# Minibinder design review: pyridoxamine 5'-phosphate oxidase family protein

The target is a pyridoxamine 5'-phosphate oxidase family protein from Bacillota.

Target sequence: MIDLTNFKAFDFNEGLPYVSITNNGLTFNKSVIMKMSYPAYVRLLINESDKQMAIQVCDEKDERSVQFFREKANGVLSVRLNSKDLISTIERICEWDLKKASYRVNGILVPEASLMLFNFSDAVTMA

Starting binder: HKITYDEMLLRLYDEAGARYDEMGLGDSDNYQDIEDKLFDELYDENRELMARLKAEAEAEENQ

All structures and binding outcomes here are computed predictions, not laboratory measurements.

## Y13F, Y31F and Y43F

Three binder tyrosines lose their hydroxyls. Y13, on helix 1, hydrogen-bonds to target S78, while on helix 2, Y31 rests on target N82 and Y43 on N74 and V76. Predicted binding is weaker. The rings still pack, but the bonds to S78 disappear, a possible cause that this combination cannot isolate.

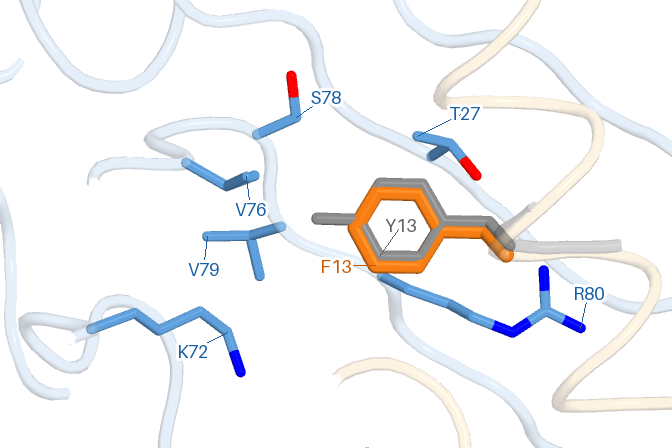
Y13F near target T27, S78 and R80, with the old side chain gray, the new one orange and target residues blue. Each close-up shows one of several predicted models, with close polar atoms joined by dashes; a bond that most other predictions lack is treated as absent in the text.

## L10S, D36E and E61T

Binder L10, on helix 1, covers target S20, T22, T27 and M126. On helix 2, D36 forms salt bridges with target R70 and K72, and E61 with K30. The candidate is predicted to be very damaging. It cannot be placed reliably on the target, so the loss of leucine's nonpolar bulk is only one possible explanation.

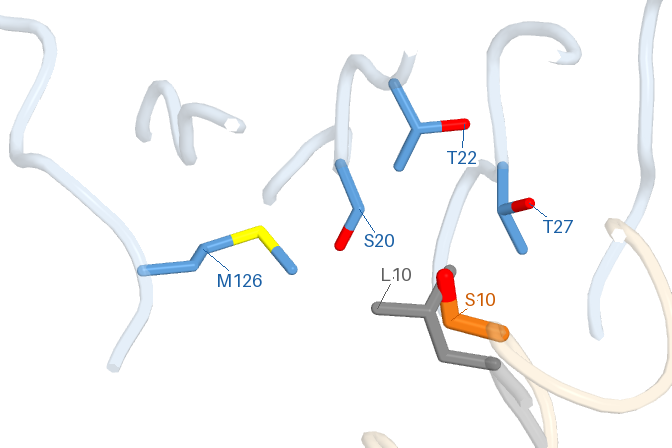
L10S beside target S20, T22, T27 and M126.

## E61Y

Near the binder's C-terminus, E61 pairs with target K30. Tyrosine is predicted to be harmful. Its ring lies against target F12, which apparently does not repay the lost salt bridge.

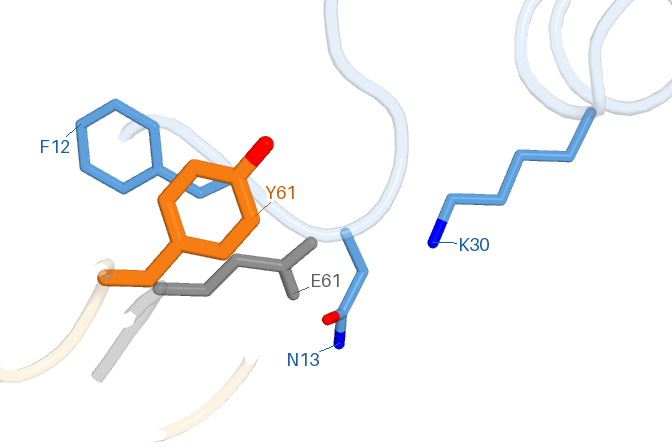
E61Y with target F12, N13 and K30.

## L9V

Binder L9, on helix 1, leans on target V76. With valine, predicted binding is weaker. That contact survives and others form nearby, but binder Y13 loses its bond to the target's S78 side chain, and D14 its salt bridge to R80. The shorter, branched residue may shift the helix.

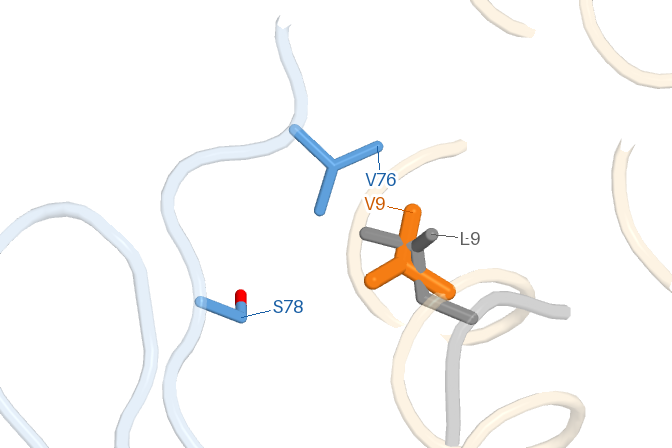
L9V beside target V76 and S78.

## Y13R, E35Q and K54E

Binder Y13 lies against target T27, S78 and R80. On helix 2, E35 pairs with target R80 and hydrogen-bonds to N82, while K54 has no lasting contact. The changes are predicted to be damaging. No dependable binding arrangement emerges, though an arginine next to target R80 could be repelled.

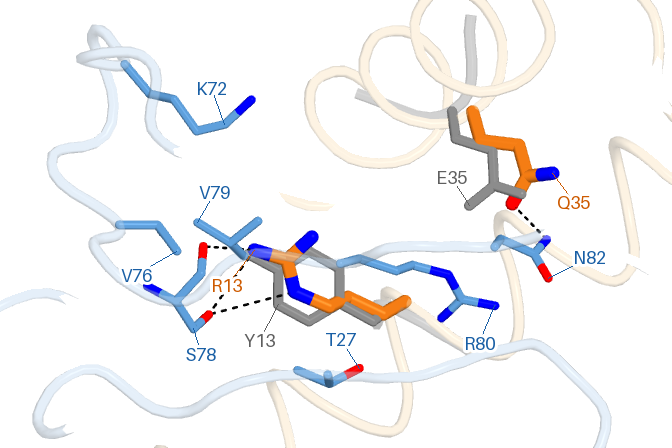
Y13R and E35Q among target T27, S78, R80 and N82.

## D27E

In the binder's loop, D27 only grazes target N82 through D85. Glutamate is predicted to be tolerated, with no clear gain, and is not kept. It reaches target K84 and hydrogen-bonds to its backbone, but the nearby negative charge of D85 may offset this.

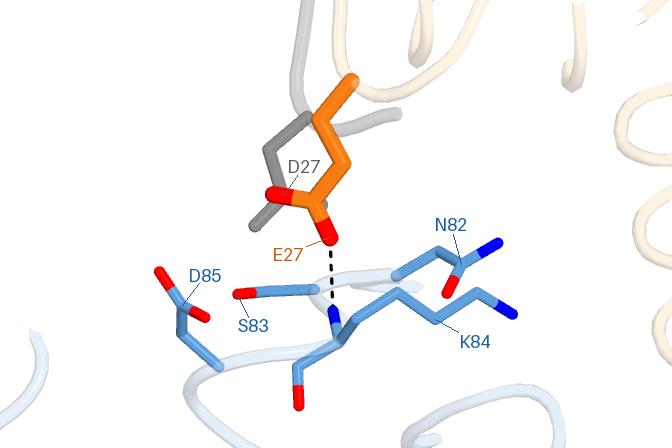
D27E beside target N82, S83, K84 and D85.

## Y5W, E35H and Y43N

Binder Y5, on helix 1, brushes target V76. E35 engages target R80 and N82, and Y43 covers N74 and V76. Predicted binding is much weaker. The binder's placement is uncertain, leaving no contacts to explain the loss.

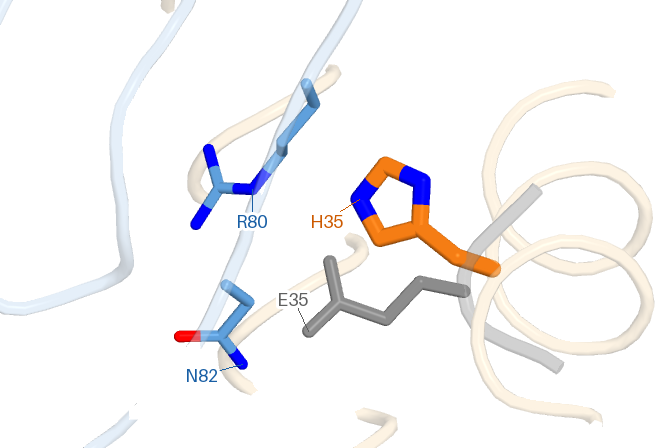
E35H with target R80 and N82.

## G17A

Binder G17, on helix 1, sits just within reach of target N24, R80 and N82. Alanine is predicted to be harmless but no improvement, so the starting design remains the baseline. The methyl meets target N24 while binder L10, Y13 and D14 each lose some packing, perhaps an even trade.

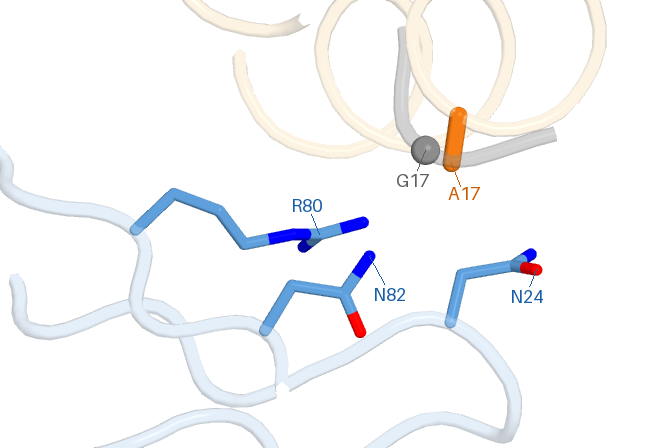
G17A near target N24, R80 and N82.

## L10V, E35N and D36Y

Binder L10 covers the patch around target T22, while E35 pairs with target R80, and D36 with R70 and K72. Predicted binding is much stronger, and this candidate becomes the baseline.

V10 keeps target S20 and T27, and N35 rests on N82. The salt bridges from positions 35 and 36 are gone, but Y36 lies along target R70, K72 and R80 and hydrogen-bonds to the R80 backbone. Binder Q32 now bonds to the target backbone at R80 and N82, and Y31 at N82. Long basic side chains offer a good surface for an aromatic ring, and helix 2 may fit the target strand better, though this candidate alone cannot assign the credit.

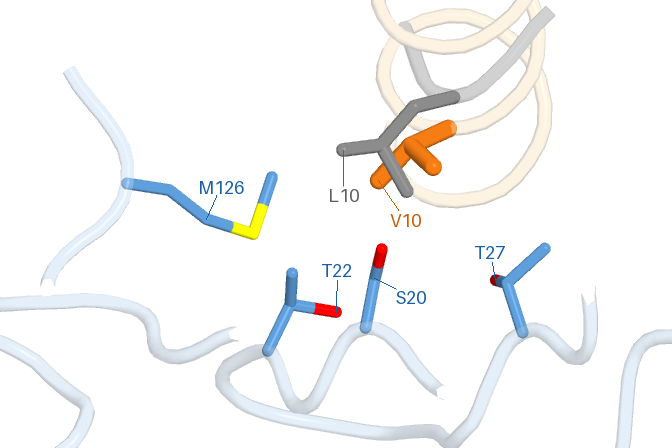
L10V beside target S20, T22, T27 and M126.

## D27E with V10, N35 and Y36

In this baseline, the binder's D27 makes no persistent contact. The change is predicted to be advantageous and is carried forward. E27 again lies against target K84 and bonds to its backbone, close to D85, while binder Y31 loses its backbone bond. Since the glutamate's contacts match those of the earlier attempt, they do not explain why its reach pays off only now.

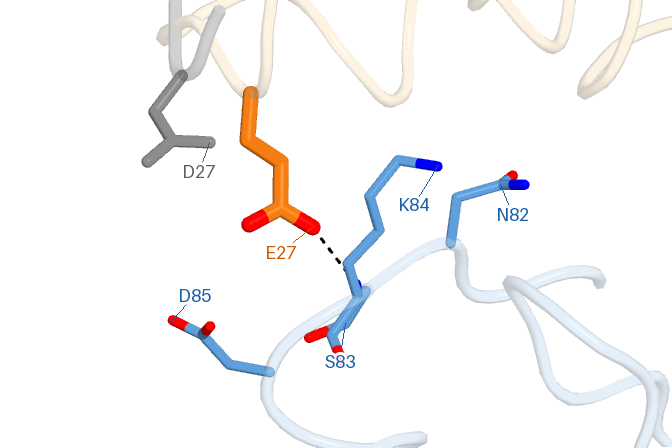
D27E near target K84 and D85.

## Q32E, N35E and E61K

On binder helix 2, Q32 bonds to the target backbone at R80 and N82, N35 touches N82, and E61 pairs with K30. The candidate is predicted to be very harmful. E35 regains its salt bridge to target R80, but E32 loses the backbone bonds. K61 bonds to the target's N13 backbone while facing the like charge of K30. Any of these altered charges could contribute.

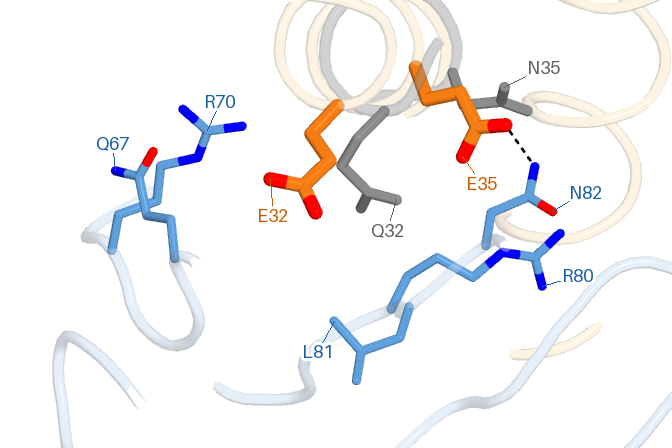
Q32E and N35E among target Q67, R70, R80 and N82.

## V10K, E27N and F39L

Binder V10 touches target S20 and T27, E27 holds K84, and F39, on helix 2, covers K72 and V76. Predicted binding is far weaker. The modelled complex is too uncertain to interpret, although forcing a charged lysine into a packed site could be costly.

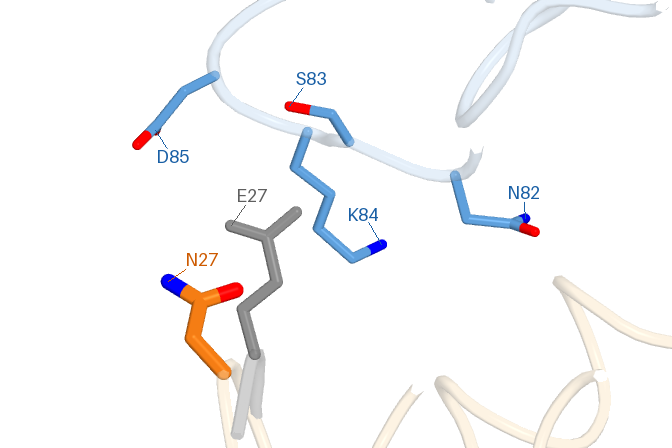
E27N, overlaid on the earlier design's pose, near target K84 and D85.

## Y31S

The ring of binder Y31 rests on target N82. Serine is predicted to be tolerated, and the baseline stays. S31 has no regular contact with the target, suggesting that the ring contributes little.

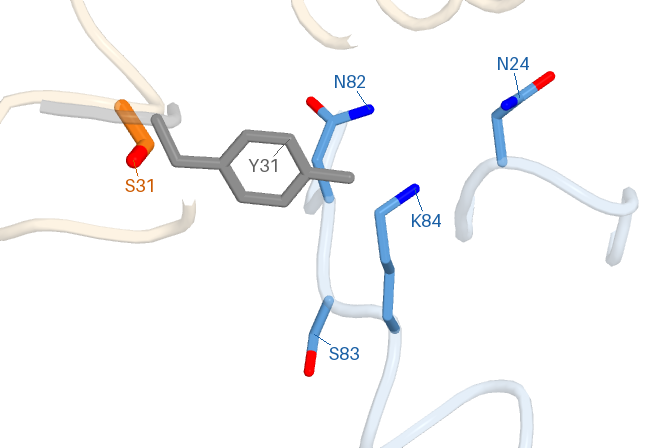
Y31S with target N24, N82, S83 and K84.

## G17Q, E27D and N35M

Binder G17 skims target N24, E27 bonds to K84, and N35 meets N82. Together the changes are predicted to be severely damaging. Q17 engages target N24 and N82, but D27 and M35 fall out of contact, and binder D21 loses its salt bridge to K84. A looser hold around target K84 may be part of the cost.

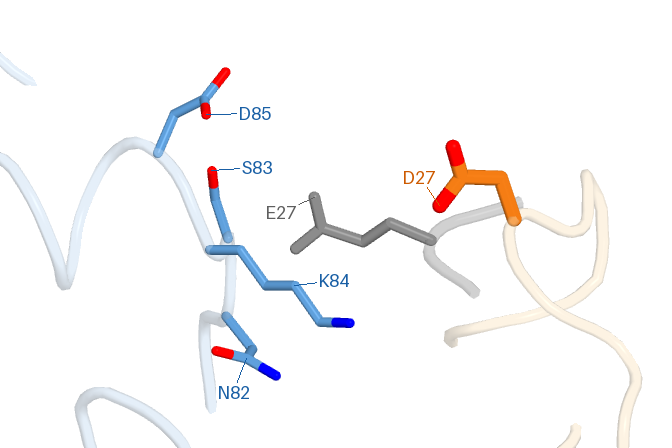
E27D beside target N82, S83, K84 and D85.

## N35Q

Binder N35 sits against target N82. With glutamine, predicted binding is weaker. Q35 keeps the packing and even adds a hydrogen bond to N82, so the contacts do not account for the result. The extra length may fit poorly.

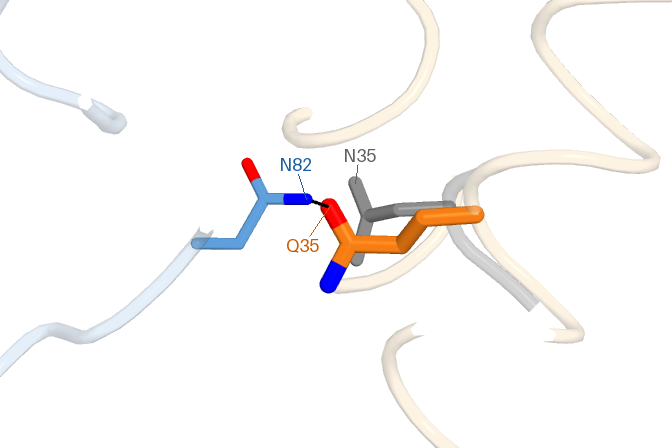
N35Q next to target N82.

## Y31S, Y36D and F39A

This candidate removes binder rings from target N82 (Y31), from R70, K72 and R80 (Y36), and from K72 and V76 (F39). It is predicted to be harmless overall, without displacing the baseline. S31 and A39 lose contact, and binder Y13 no longer bonds to target S78. However, D36 pairs with target R70 and binder Q32 gains contacts with L81 and N82, which may compensate.

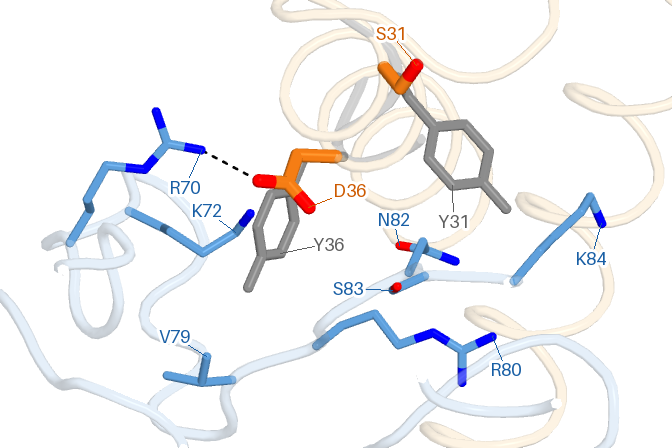
Y36D and Y31S among target R70, K72, R80 and N82.

## N35E

Binder N35, against target N82, returns to its starting glutamate. Predicted binding is much weaker. E35 hydrogen-bonds to N82 but forms no salt bridge with target R80, and binder Q32 loses its bond to the N82 backbone. Given the smaller loss with glutamine, both length and negative charge probably hurt, which points to E35N as an important part of the earlier gain.

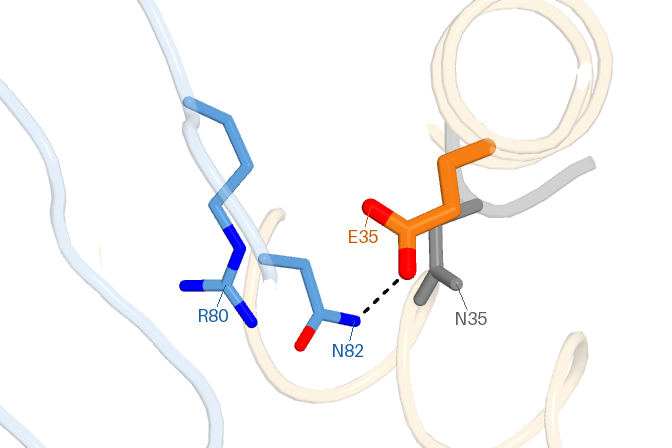
N35E with target R80 and N82.

## Y13F

Binder Y13 lies on target T27 and R80 and hydrogen-bonds to S78. Phenylalanine is predicted to be tolerated, leaving the baseline unchanged. The packing persists without the bonds to S78, so the hydroxyl appears dispensable in this setting.

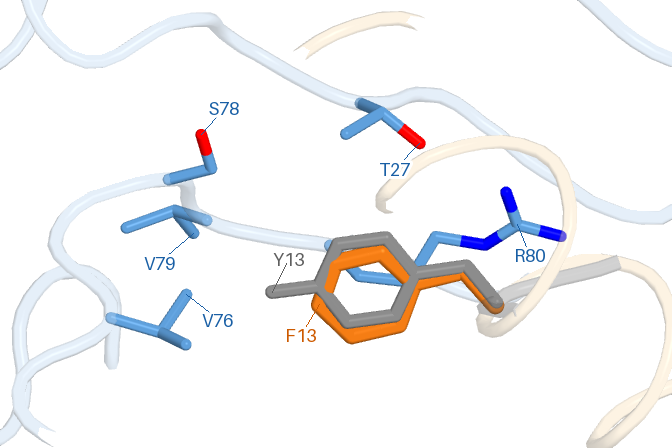
Y13F beside target T27, S78 and R80.

## The design with L10V, D27E, E35N and D36Y

The best design overall carries these four changes, and its predicted binding is much stronger than that of the starting binder.

Final sequence: HKITYDEMLVRLYDEAGARYDEMGLGESDNYQDINYKLFDELYDENRELMARLKAEAEAEENQ

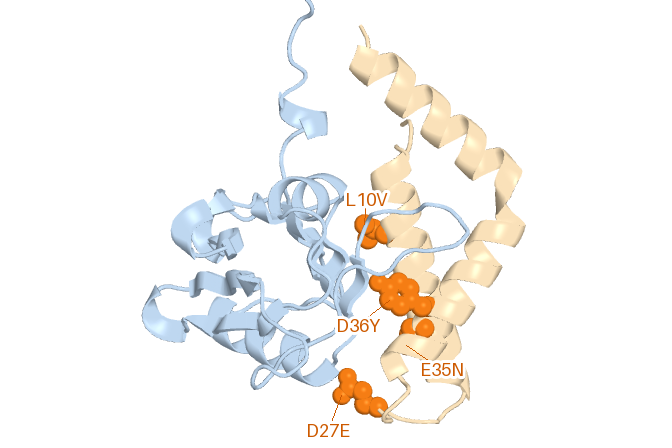
The whole final complex, with the target pale blue, the binder pale orange and side chains that differ from the start as orange spheres.

## What this target wants from a binder

The predictions favor a binder that follows the target from R80 to K84 and hydrogen-bonds to its backbone. The clearest preferences are a short, neutral asparagine at binder position 35 and, alongside V10, N35 and Y36, a glutamate at 27 long enough to reach target K84. Binder Q32 also supplies backbone bonds, though it is never changed alone.

On helix 1, the favored design has leucine at 9 against target V76, a nonpolar residue at 10 against S20 and T27, and an aromatic ring at 13. Binder acids D14, D21, D33, D40 and E61 meet the target's basic residues. Binder Y31 appears optional, and Y36 and F39 can be replaced together with it at little predicted cost.

The predictions argue against glutamate or glutamine at 35, valine at 9 and tyrosine at 61. Serine or lysine at 10, arginine at 13, glutamate at 32, histidine or methionine at 35 and lysine at 61 are also suspect, but only on the evidence of combined changes.